The starting design is a 126-residue nanobody with no dependable modelled position on its target, a Bacteroidales protein containing a dinitrogenase iron-molybdenum cofactor biosynthesis domain. All structures, and all verdicts on whether binding rises, falls or holds, are computed rather than measured.

Target sequence: MYRIAIASSNGENVDLHFAQAASFLIYEITKDGVDFIDDRPVVLPEKEHVHNEENMDAVIELLNDCVAVFVLKIGMRSSRQLYARGLKSFEVSYPLHHIFRTLVDNLQRGKIKVL

Starting nanobody: QVQLVESGGGLVQAGDSLRLSCAASGRIDDGYSTAWFRQAPGKEREFVAAILFLYGVRYYADSVRGRFTISKDNAKNTVNLRMNSLKSEDTAIYYCAAIRGGSKSISQLAAQYDYWGQGTQVTVSS

Backbone model:
């Protein structure tokens, strides 16, 4: 089993760019389904706007138990920085339930990699 | 219409396990989210756990995370709550509820649920 982070405002669609996500939804993927773990805000006290590419160390620490992050869009530099720290990033334009179906099916077939 | 019937409540000791079951009559299909709520004497009804209609994503209140497990048994058309490591604070009437659709935020709000069972008492003695 493993954990993933998703940039979603509603828990139904991946609808946030990495740079602008004020929080990440954390899910645990197991062979028998998916558990929601936490809604983790990027802690920026008294901030009006989130600029996650300027706070990469904080974001990586926030997601340190995750193997992947799913976002609508992410810049190439940010993606490489995440990858260097062991966090794969995926740009997706489909609903969360499609992500969950794929990941659970992969685990059930003995594929331990996210995708 | 949907009718919900809870079963499996009872009197247990702290540290024991218990399994609640919510049987649906009528047409509960993949379009319904199901949740457990509980109400202790003198307290407001509170969210315990939910399983969403799409792909069975499970949500837990912080007070029960790691101790309780919600699951769906499609063959029996039931939604179950296995409660491990019970505490006296878990003493309450447990209610099963259902709504068509649902999301993370809606699934935790009792006021959003359209169908309710009559409840089953769980009493945890020390």
């Amino acid at each position: 089993m493993y954990r993933i982070a998703i940039a979603s405002s509603n828990g139904e669609n991946v609808d946030l760019h990495f740079a602008q996500a004020a929080s990440f939804l954390i899910y645990e993927i197991t062979k028998d389904g998916v558990d929601f773990i936490d809604d983790r805000p990027v802690v920026l006290p008294e901030k009006e706007h989130v600029h996650n590419e300027e706070n990469m160390d904080a974001v990586i620490e926030l997601l340190n138990d995750c193997v992947a992050v799913f976002v609508l869009k992410i810049g190439m530099r940010s993606s490489r920085q995440l990858y260097a720290r062991g966090l794969k990033s995926f740009e997706v334009s489909y609903p969360l339930h499609h992500i969950f179906r794929t990941l659970v099916d992969n685990l059930q077939r003995g594929k331990i990699k996210v995708l | 219409q949907v009718q919900l019937v809870e079963s499996g409540g009872g009197l247990v000791q702290a540290g024991d396990s218990l399994r609640l079951s919510c049987a649906a009559s009528g047409r509960i299909d993949d379009g319904y989210s199901t949740a457990w709520f509980r109400q202790a004497p003198g307290k407001e009804r509170e969210f315990v756990a939910a399983i969403l209609f799409l792909y069975g994503v499970r949500y837990y209140a912080d007070s029960v995370r790691g101790r309780f497990t919600i699951s769906k048994d499609n063959a029996k058309n039931t939604v179950n709550l296995r409660m491990n490591s019970l505490k006296s604070e878990d003493t309450a009437i447990y209610y099963c509820a259902a709504i068509r659709g649902g999301s993370k935020s809606i699934s935790q709000l009792a006021a959003q649920y359209d169908y309710w069972g009559q409840g089953t008492q769980v009493t945890v003695s020390s």

Numbering is sequential along each chain. Each trial modifies the best design so far and is compared with it. Residues belong to the binder unless identified as the target's.

## Trial 1

Problem: Before p.Tyr55Ala in CDR2 goes on the order sheet, is it predicted to hurt binding?

Solution: No, it is predicted to help, and it is kept. The nanobody now docks convincingly, with Ala55 against the target's helical His97 and Phe100. Tyrosine may be too bulky to fit there.

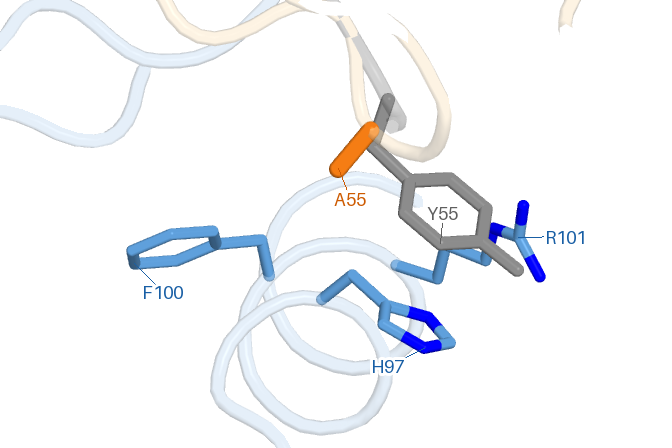
The p.Tyr55Ala swap, old side chain gray and new orange, with target His97, Phe100 and Arg101 in blue. Dashes in these pictures mark polar contacts in a single prediction; the description keeps to bonds found in a majority of the models.

## Trial 2

Problem: What is the predicted binding outcome of p.Arg58Tyr with p.Tyr59Leu in CDR2?

Solution: A large predicted reduction, so both are dropped. Before the swaps, Arg58 forms a salt bridge with target Asp35 and backbone hydrogen bonds with target Val34 and Phe36, while Tyr59 rests against that Phe36. Afterwards, no reliable pose remains. Losing either the charge or the ring at 59 could be responsible.

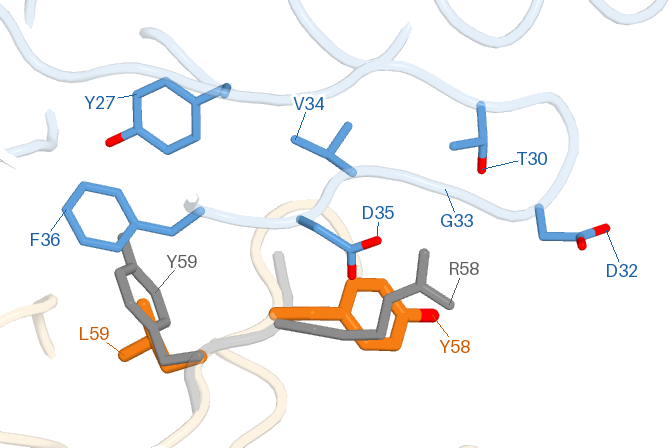
The p.Arg58Tyr and p.Tyr59Leu variant laid onto the earlier pose, near target Tyr27, Val34, Asp35 and Phe36.

## Trial 3

Problem: Is p.Gly56Asn in CDR2 likely to harm predicted binding?

Solution: No, it is predicted to be neutral, and it is not adopted. Gly56 grazes target Val34, and asparagine only brushes target Asp32, Gly33 and Val34. New hydrogen bonds from Tyr59 to target Tyr27 and Ser103 to target Glu12 bring no net gain.

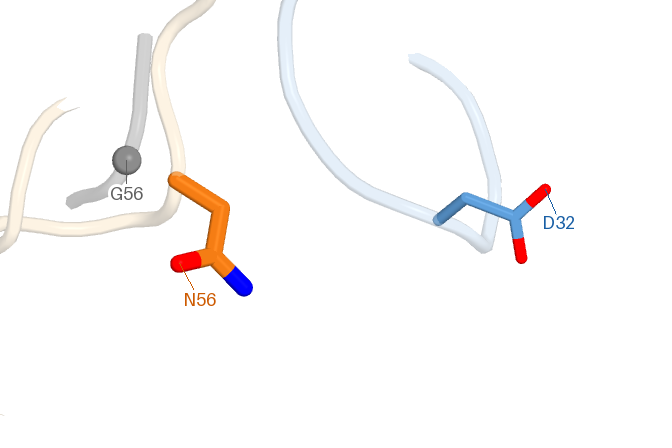
The p.Gly56Asn swap beside target Asp32.

## Trial 4

Problem: Does p.Val57Leu in CDR2 make a better or a worse predicted binder?

Solution: A much worse predicted binder, so valine stays. Val57 nestles among target Tyr27, Val34 and Phe100, whereas the leucine variant has no trustworthy pose. Both side chains are hydrophobic, so this pocket probably selects for size and shape.

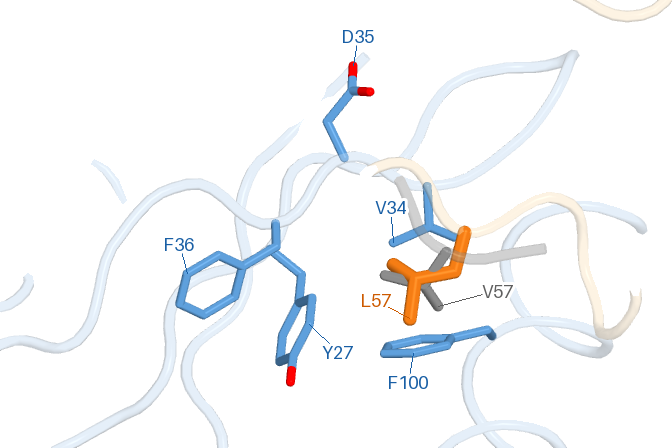
The p.Val57Leu swap among target Tyr27, Val34, Phe36 and Phe100.

## Trial 5

Problem: Should p.Ser105Phe with p.Asp114Ala in CDR3 be prioritized?

Solution: Yes, predicted binding rises, and both carry forward. Ser105 has no lasting contact, but phenylalanine reaches target Gly11 and Leu25. Position 114 makes no stable contact either way. Val57 gains contact with target Phe36 as Lys104 loses it. Burying the new ring may help, though neither swap is tested alone.

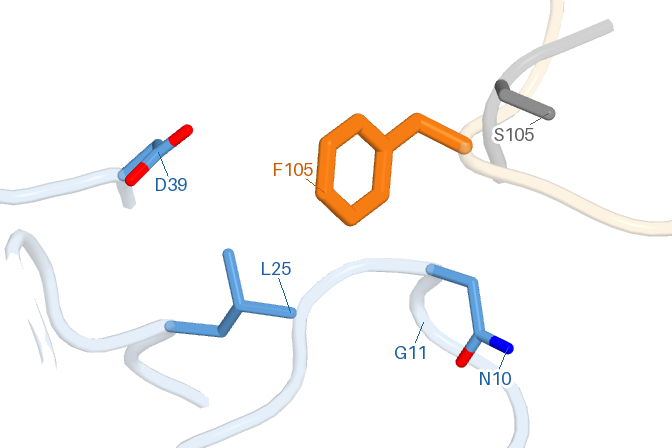
The p.Ser105Phe swap near target Asn10, Gly11 and Leu25.

## Trial 6

Problem: Before ordering p.Leu54Ile in CDR2, should we expect it to hurt binding?

Solution: Yes, predicted binding suffers, and leucine stays. Both isomers lie against target His97. Lys104 regains target Phe36 while Phe105 loses target Leu25, so the different branching may nudge CDR3, but the contacts offer no clear explanation.

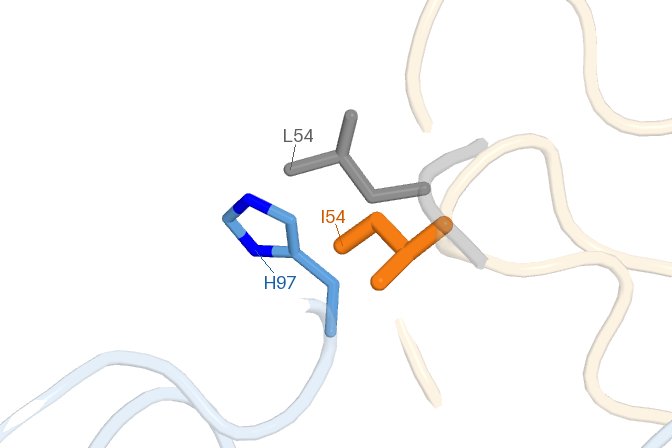
The p.Leu54Ile swap beside target His97.

## Trial 7

Problem: What is the computed binding outcome of p.Lys104Pro in CDR3?

Solution: A large predicted improvement, and proline is kept. Lys104's backbone hydrogen bond to target Glu12 gives way to proline contact with target Phe36. Leu54 now meets target Glu12, and Phe105 reaches target Ser9 and Asn10. Ala55 loses target Phe100, and framework Arg65 loses its hydrogen bond to the target's Phe36 backbone. Proline restricts backbone motion and may hold CDR3 in a favorable shape.

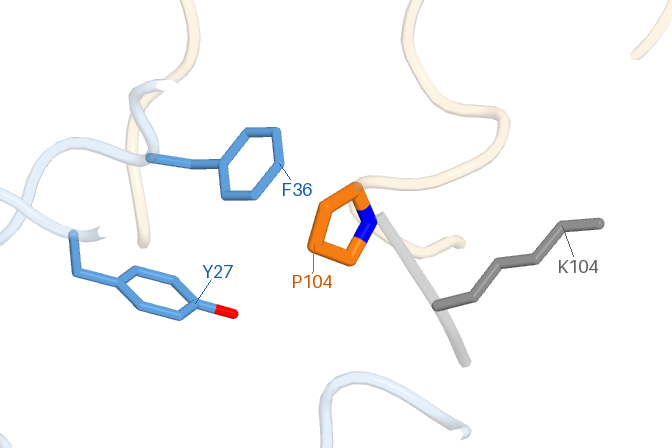
The p.Lys104Pro swap near target Tyr27 and Phe36, with the old binder laid onto the new pose.

## Trial 8

Problem: Are p.Leu54Ile and p.Gly56Asn in CDR2, together with p.Gly101Ser and p.Gly102Thr in CDR3, likely to harm predicted binding?

Solution: No, they are predicted to be beneficial, and all four are kept. The pose shifts. Position 54 moves from target Glu12 to target His97, and Asn56 replaces glycine's light touch with a backbone hydrogen bond to target Val34. Neither CDR3 glycine has a steady contact, nor does Ser101, but Thr102 hydrogen-bonds to target Glu12.

Arg58 gains a hydrogen bond to the target's Asp32 backbone, and Tyr59 one to target Tyr27. Ala55 loses target His97, and Val57 and Pro104 lose target Phe36. Replacing glycines may steady the loops, but no single swap can take the credit.

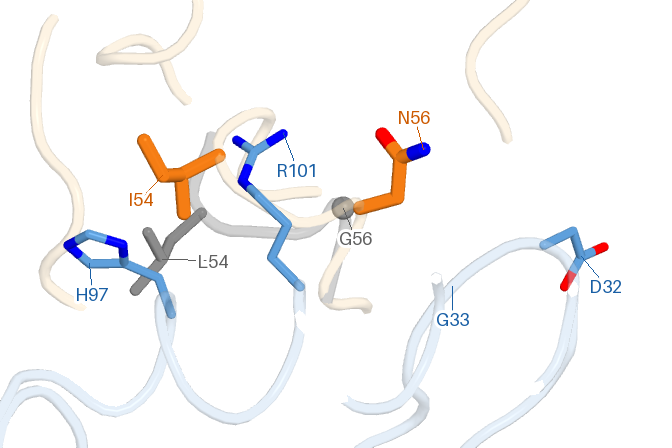
The p.Leu54Ile and p.Gly56Asn swaps near target Asp32, Gly33, His97 and Arg101, with the old binder laid onto the new pose.

## Trial 9

Problem: Would you judge p.Leu109Ser in CDR3 a better or a worse predicted binder?

Solution: A worse one by prediction, so it is discarded. Neither residue consistently touches the target, and Ile54 even gains contact with target Arg101. The contacts do not explain the decline; leucine may support the loop internally.

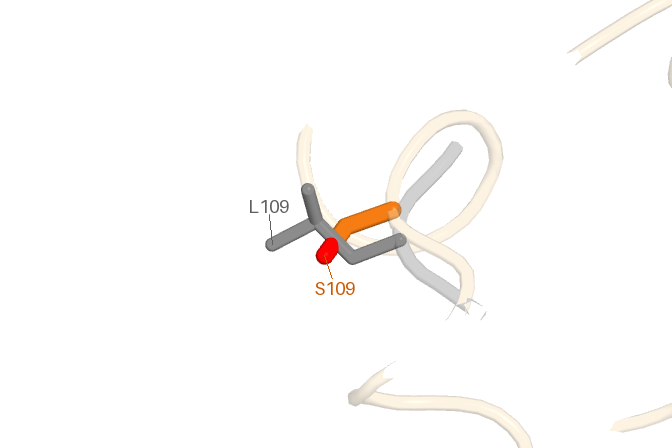
The p.Leu109Ser swap, with no target residue close enough to draw.

## Trial 10

Problem: Does p.Ile99Phe in CDR3 deserve priority?

Solution: No, predicted binding falls, and isoleucine remains. Neither side chain holds a target contact, yet Arg58 loses its hydrogen bond to the target's Asp32 backbone. The larger ring may disturb the loops indirectly.

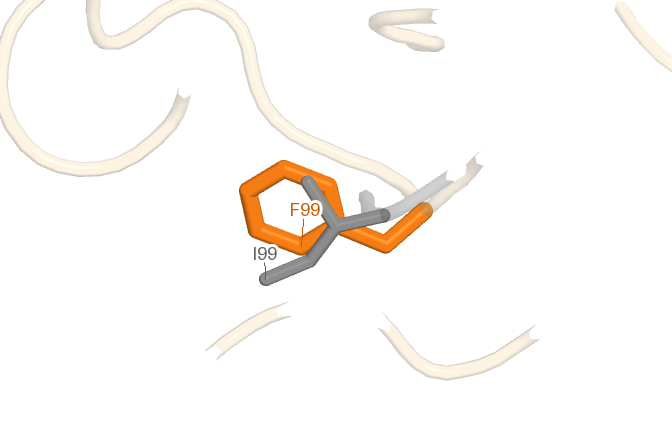
The p.Ile99Phe swap, with no target residue near enough to show.

## Trial 11

Problem: Before p.Asp30Leu in CDR1 is ordered, is it expected to hurt binding?

Solution: Yes, predicted binding suffers badly, and aspartate stays. Asp30 forms a salt bridge with Arg101 on the target's helix. Uncharged leucine makes no lasting contact, which suggests that this charge pair is an important anchor.

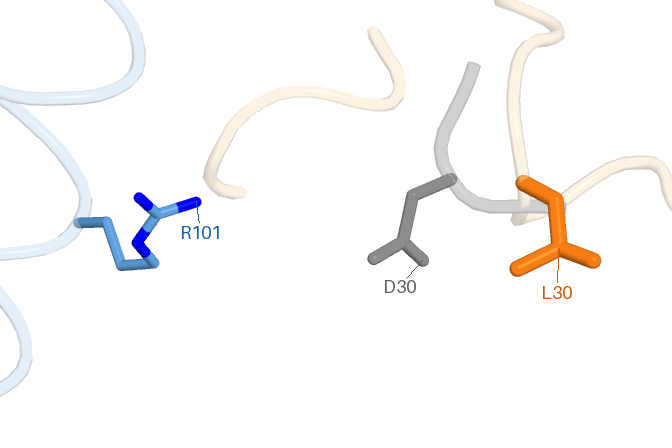
The p.Asp30Leu swap beside target Arg101.

## Trial 12

Problem: What binding outcome is predicted for p.Ser103Lys with p.Pro104Leu in CDR3?

Solution: A predicted reduction, so neither is kept. Lys103, like serine, lies against target Glu12, without forming a salt bridge. Pro104 touches target Gly11, whereas leucine reaches target Glu12, Leu96, His97 and Phe100 and adds a backbone hydrogen bond to that Glu12.

However, Asn56 and Arg58 lose their hydrogen bonds to the target's Val34 and Asp32 backbones respectively, and Val57 leaves target Tyr27. The pair seems to buy CDR3 contact at CDR2's expense.

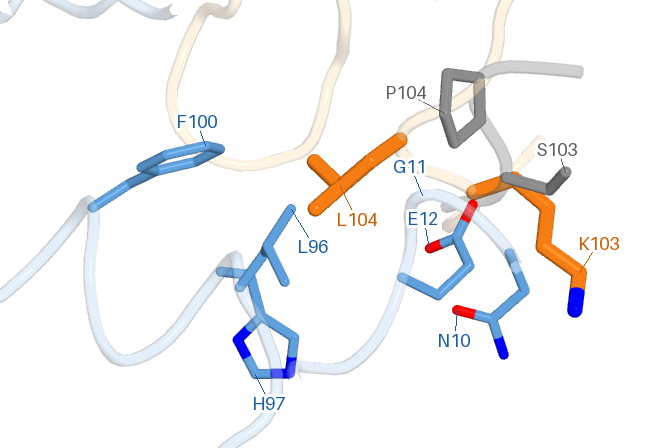
The p.Ser103Lys and p.Pro104Leu swaps near target Gly11, Glu12, Leu96, His97 and Phe100.

## Trial 13

Problem: Is p.Arg58Tyr alone in CDR2 likely to harm predicted binding?

Solution: Yes, it is predicted to be very harmful, and arginine stays. Tyrosine preserves the backbone pairing with target Val34 and Phe36. It loses the salt bridges to target Asp32 and Asp35, the hydrogen bond to that Asp32's backbone and the contact with target Gly33. Tyr59 also loses its packing against target Tyr27, while Ala55 regains target His97. This acidic patch appears to need a positive partner.

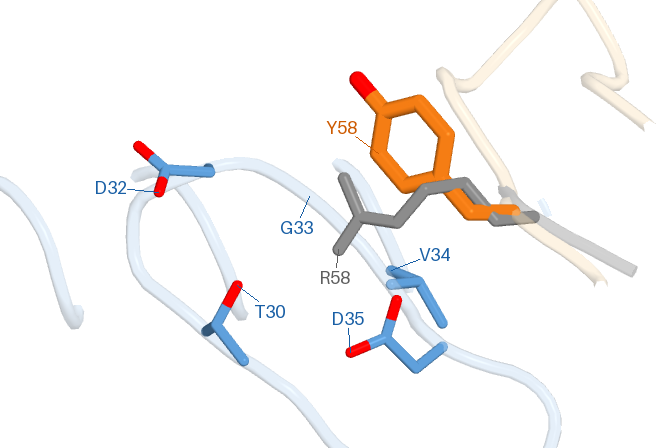
The p.Arg58Tyr swap beside target Asp32, Gly33, Val34 and Asp35.

## Trial 14

Problem: Does p.Tyr59Gly in CDR2 turn this into a better or a worse predicted binder?

Solution: A far worse predicted binder, so tyrosine is retained. Tyr59 lies against target Tyr27 and Phe36 and hydrogen-bonds to the former; glycine does neither. Asn56 loses its backbone bond to target Val34 and Arg58 its hold on target Asp32, although Pro104 gains target Glu12. The ring probably both covers the target's aromatics and braces CDR2.

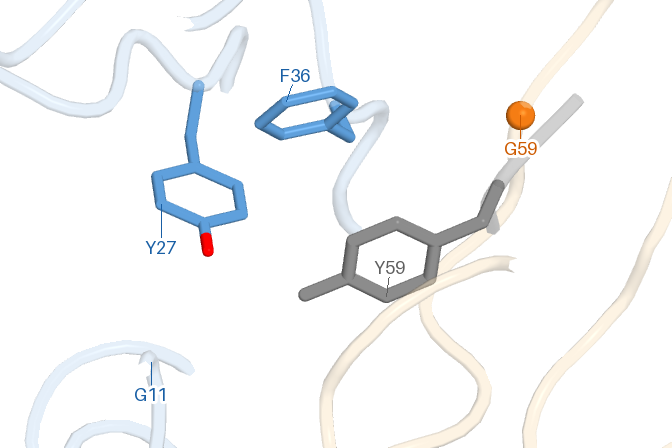
The p.Tyr59Gly swap near target Gly11, Tyr27 and Phe36.

## Trial 15

Problem: Should p.Ile54Leu with p.Asn56Gly in CDR2 be prioritized?

Solution: No, predicted binding falls sharply, and both reversions are rejected. Leu54 still touches target His97, but Gly56 only skims target Val34, without Asn56's backbone bond. Arg58 loses target Asp32, and Tyr59 its hydrogen bond to target Tyr27. Ala55 and Pro104 gain target His97 and Glu12 respectively. Neither Ile54 nor Asn56 helps alone in earlier trials, so their value may depend on each other or on the altered CDR3.

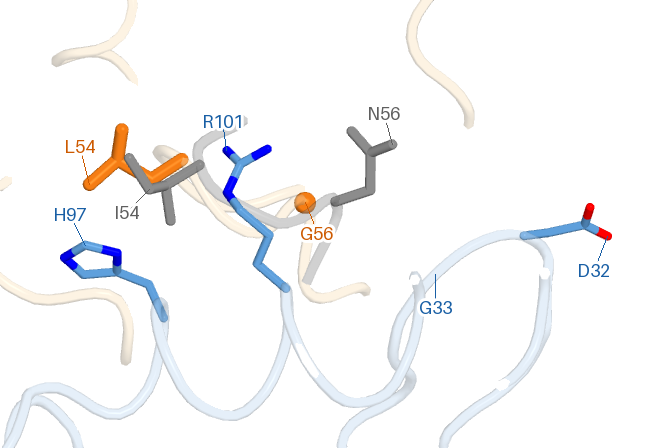
The p.Ile54Leu and p.Asn56Gly swaps near target Asp32, Gly33, His97 and Arg101.

## Trial 16

Problem: Before p.Asp30Asn in CDR1 and p.Val57Phe in CDR2 go on order, are they predicted to hurt binding?

Solution: Yes, predicted binding drops steeply, and both are dropped. Asp30 pairs with target Arg101, and Val57 fits among target Tyr27, Val34 and Phe100, but the variant has no credible pose. Lost charge and pocket crowding are both plausible causes, in line with the leucine swaps at these positions.

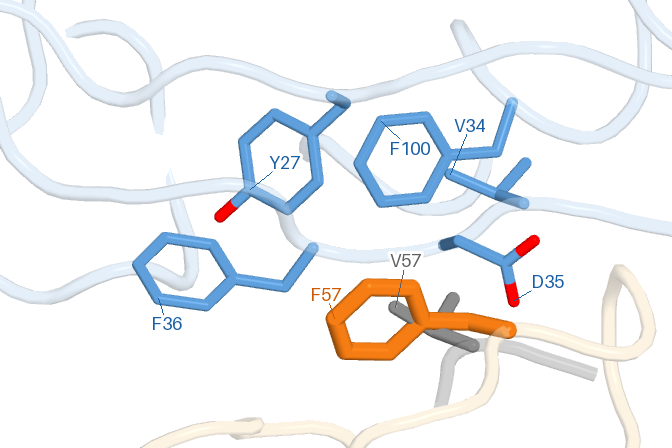
The p.Val57Phe swap among target Tyr27, Val34, Phe36 and Phe100.

## What the target favors

The best design overall comes from trial 8. It has a confidently modelled interface and is predicted to bind far better than the start. It carries p.Leu54Ile, p.Tyr55Ala, p.Gly56Asn, p.Gly101Ser, p.Gly102Thr, p.Lys104Pro, p.Ser105Phe and p.Asp114Ala.

Final sequence: QVQLVESGGGLVQAGDSLRLSCAASGRIDDGYSTAWFRQAPGKEREFVAAILFIANVRYYADSVRGRFTISKDNAKNTVNLRMNSLKSEDTAIYYCAAIRSTSPFISQLAAQYAYWGQGTQVTVSS

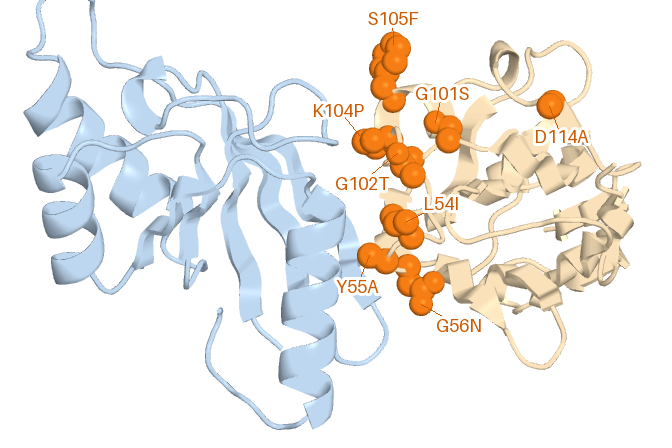
The final complex, target pale blue and binder pale orange, with side chains that differ from the start as orange spheres.

The predictions favor a CDR2 that pairs backbone to backbone with the target's Val34 to Phe36 strand, with framework Arg65 also bonding to that strand. They favor small Ala55 against target Phe100, compact Val57 in the hydrophobic pocket, positive Arg58 at target Asp32 and Asp35, and aromatic Tyr59 at target Tyr27 and Phe36. Ile54 and Asn56 are favored together, alongside the altered CDR3.

Elsewhere, the predictions favor negative Asp30 opposite target Arg101, and rigid Pro104 by the target's Gly11 loop, with small, polar Thr102 and Ser103 at target Glu12. They disfavor bulk at 55 or 57, lost charge at 30 or 58, removal of the ring at 59, and extra CDR3 contact that loosens CDR2. Ile99 and Leu109 also appear best left alone, despite making no steady target contact.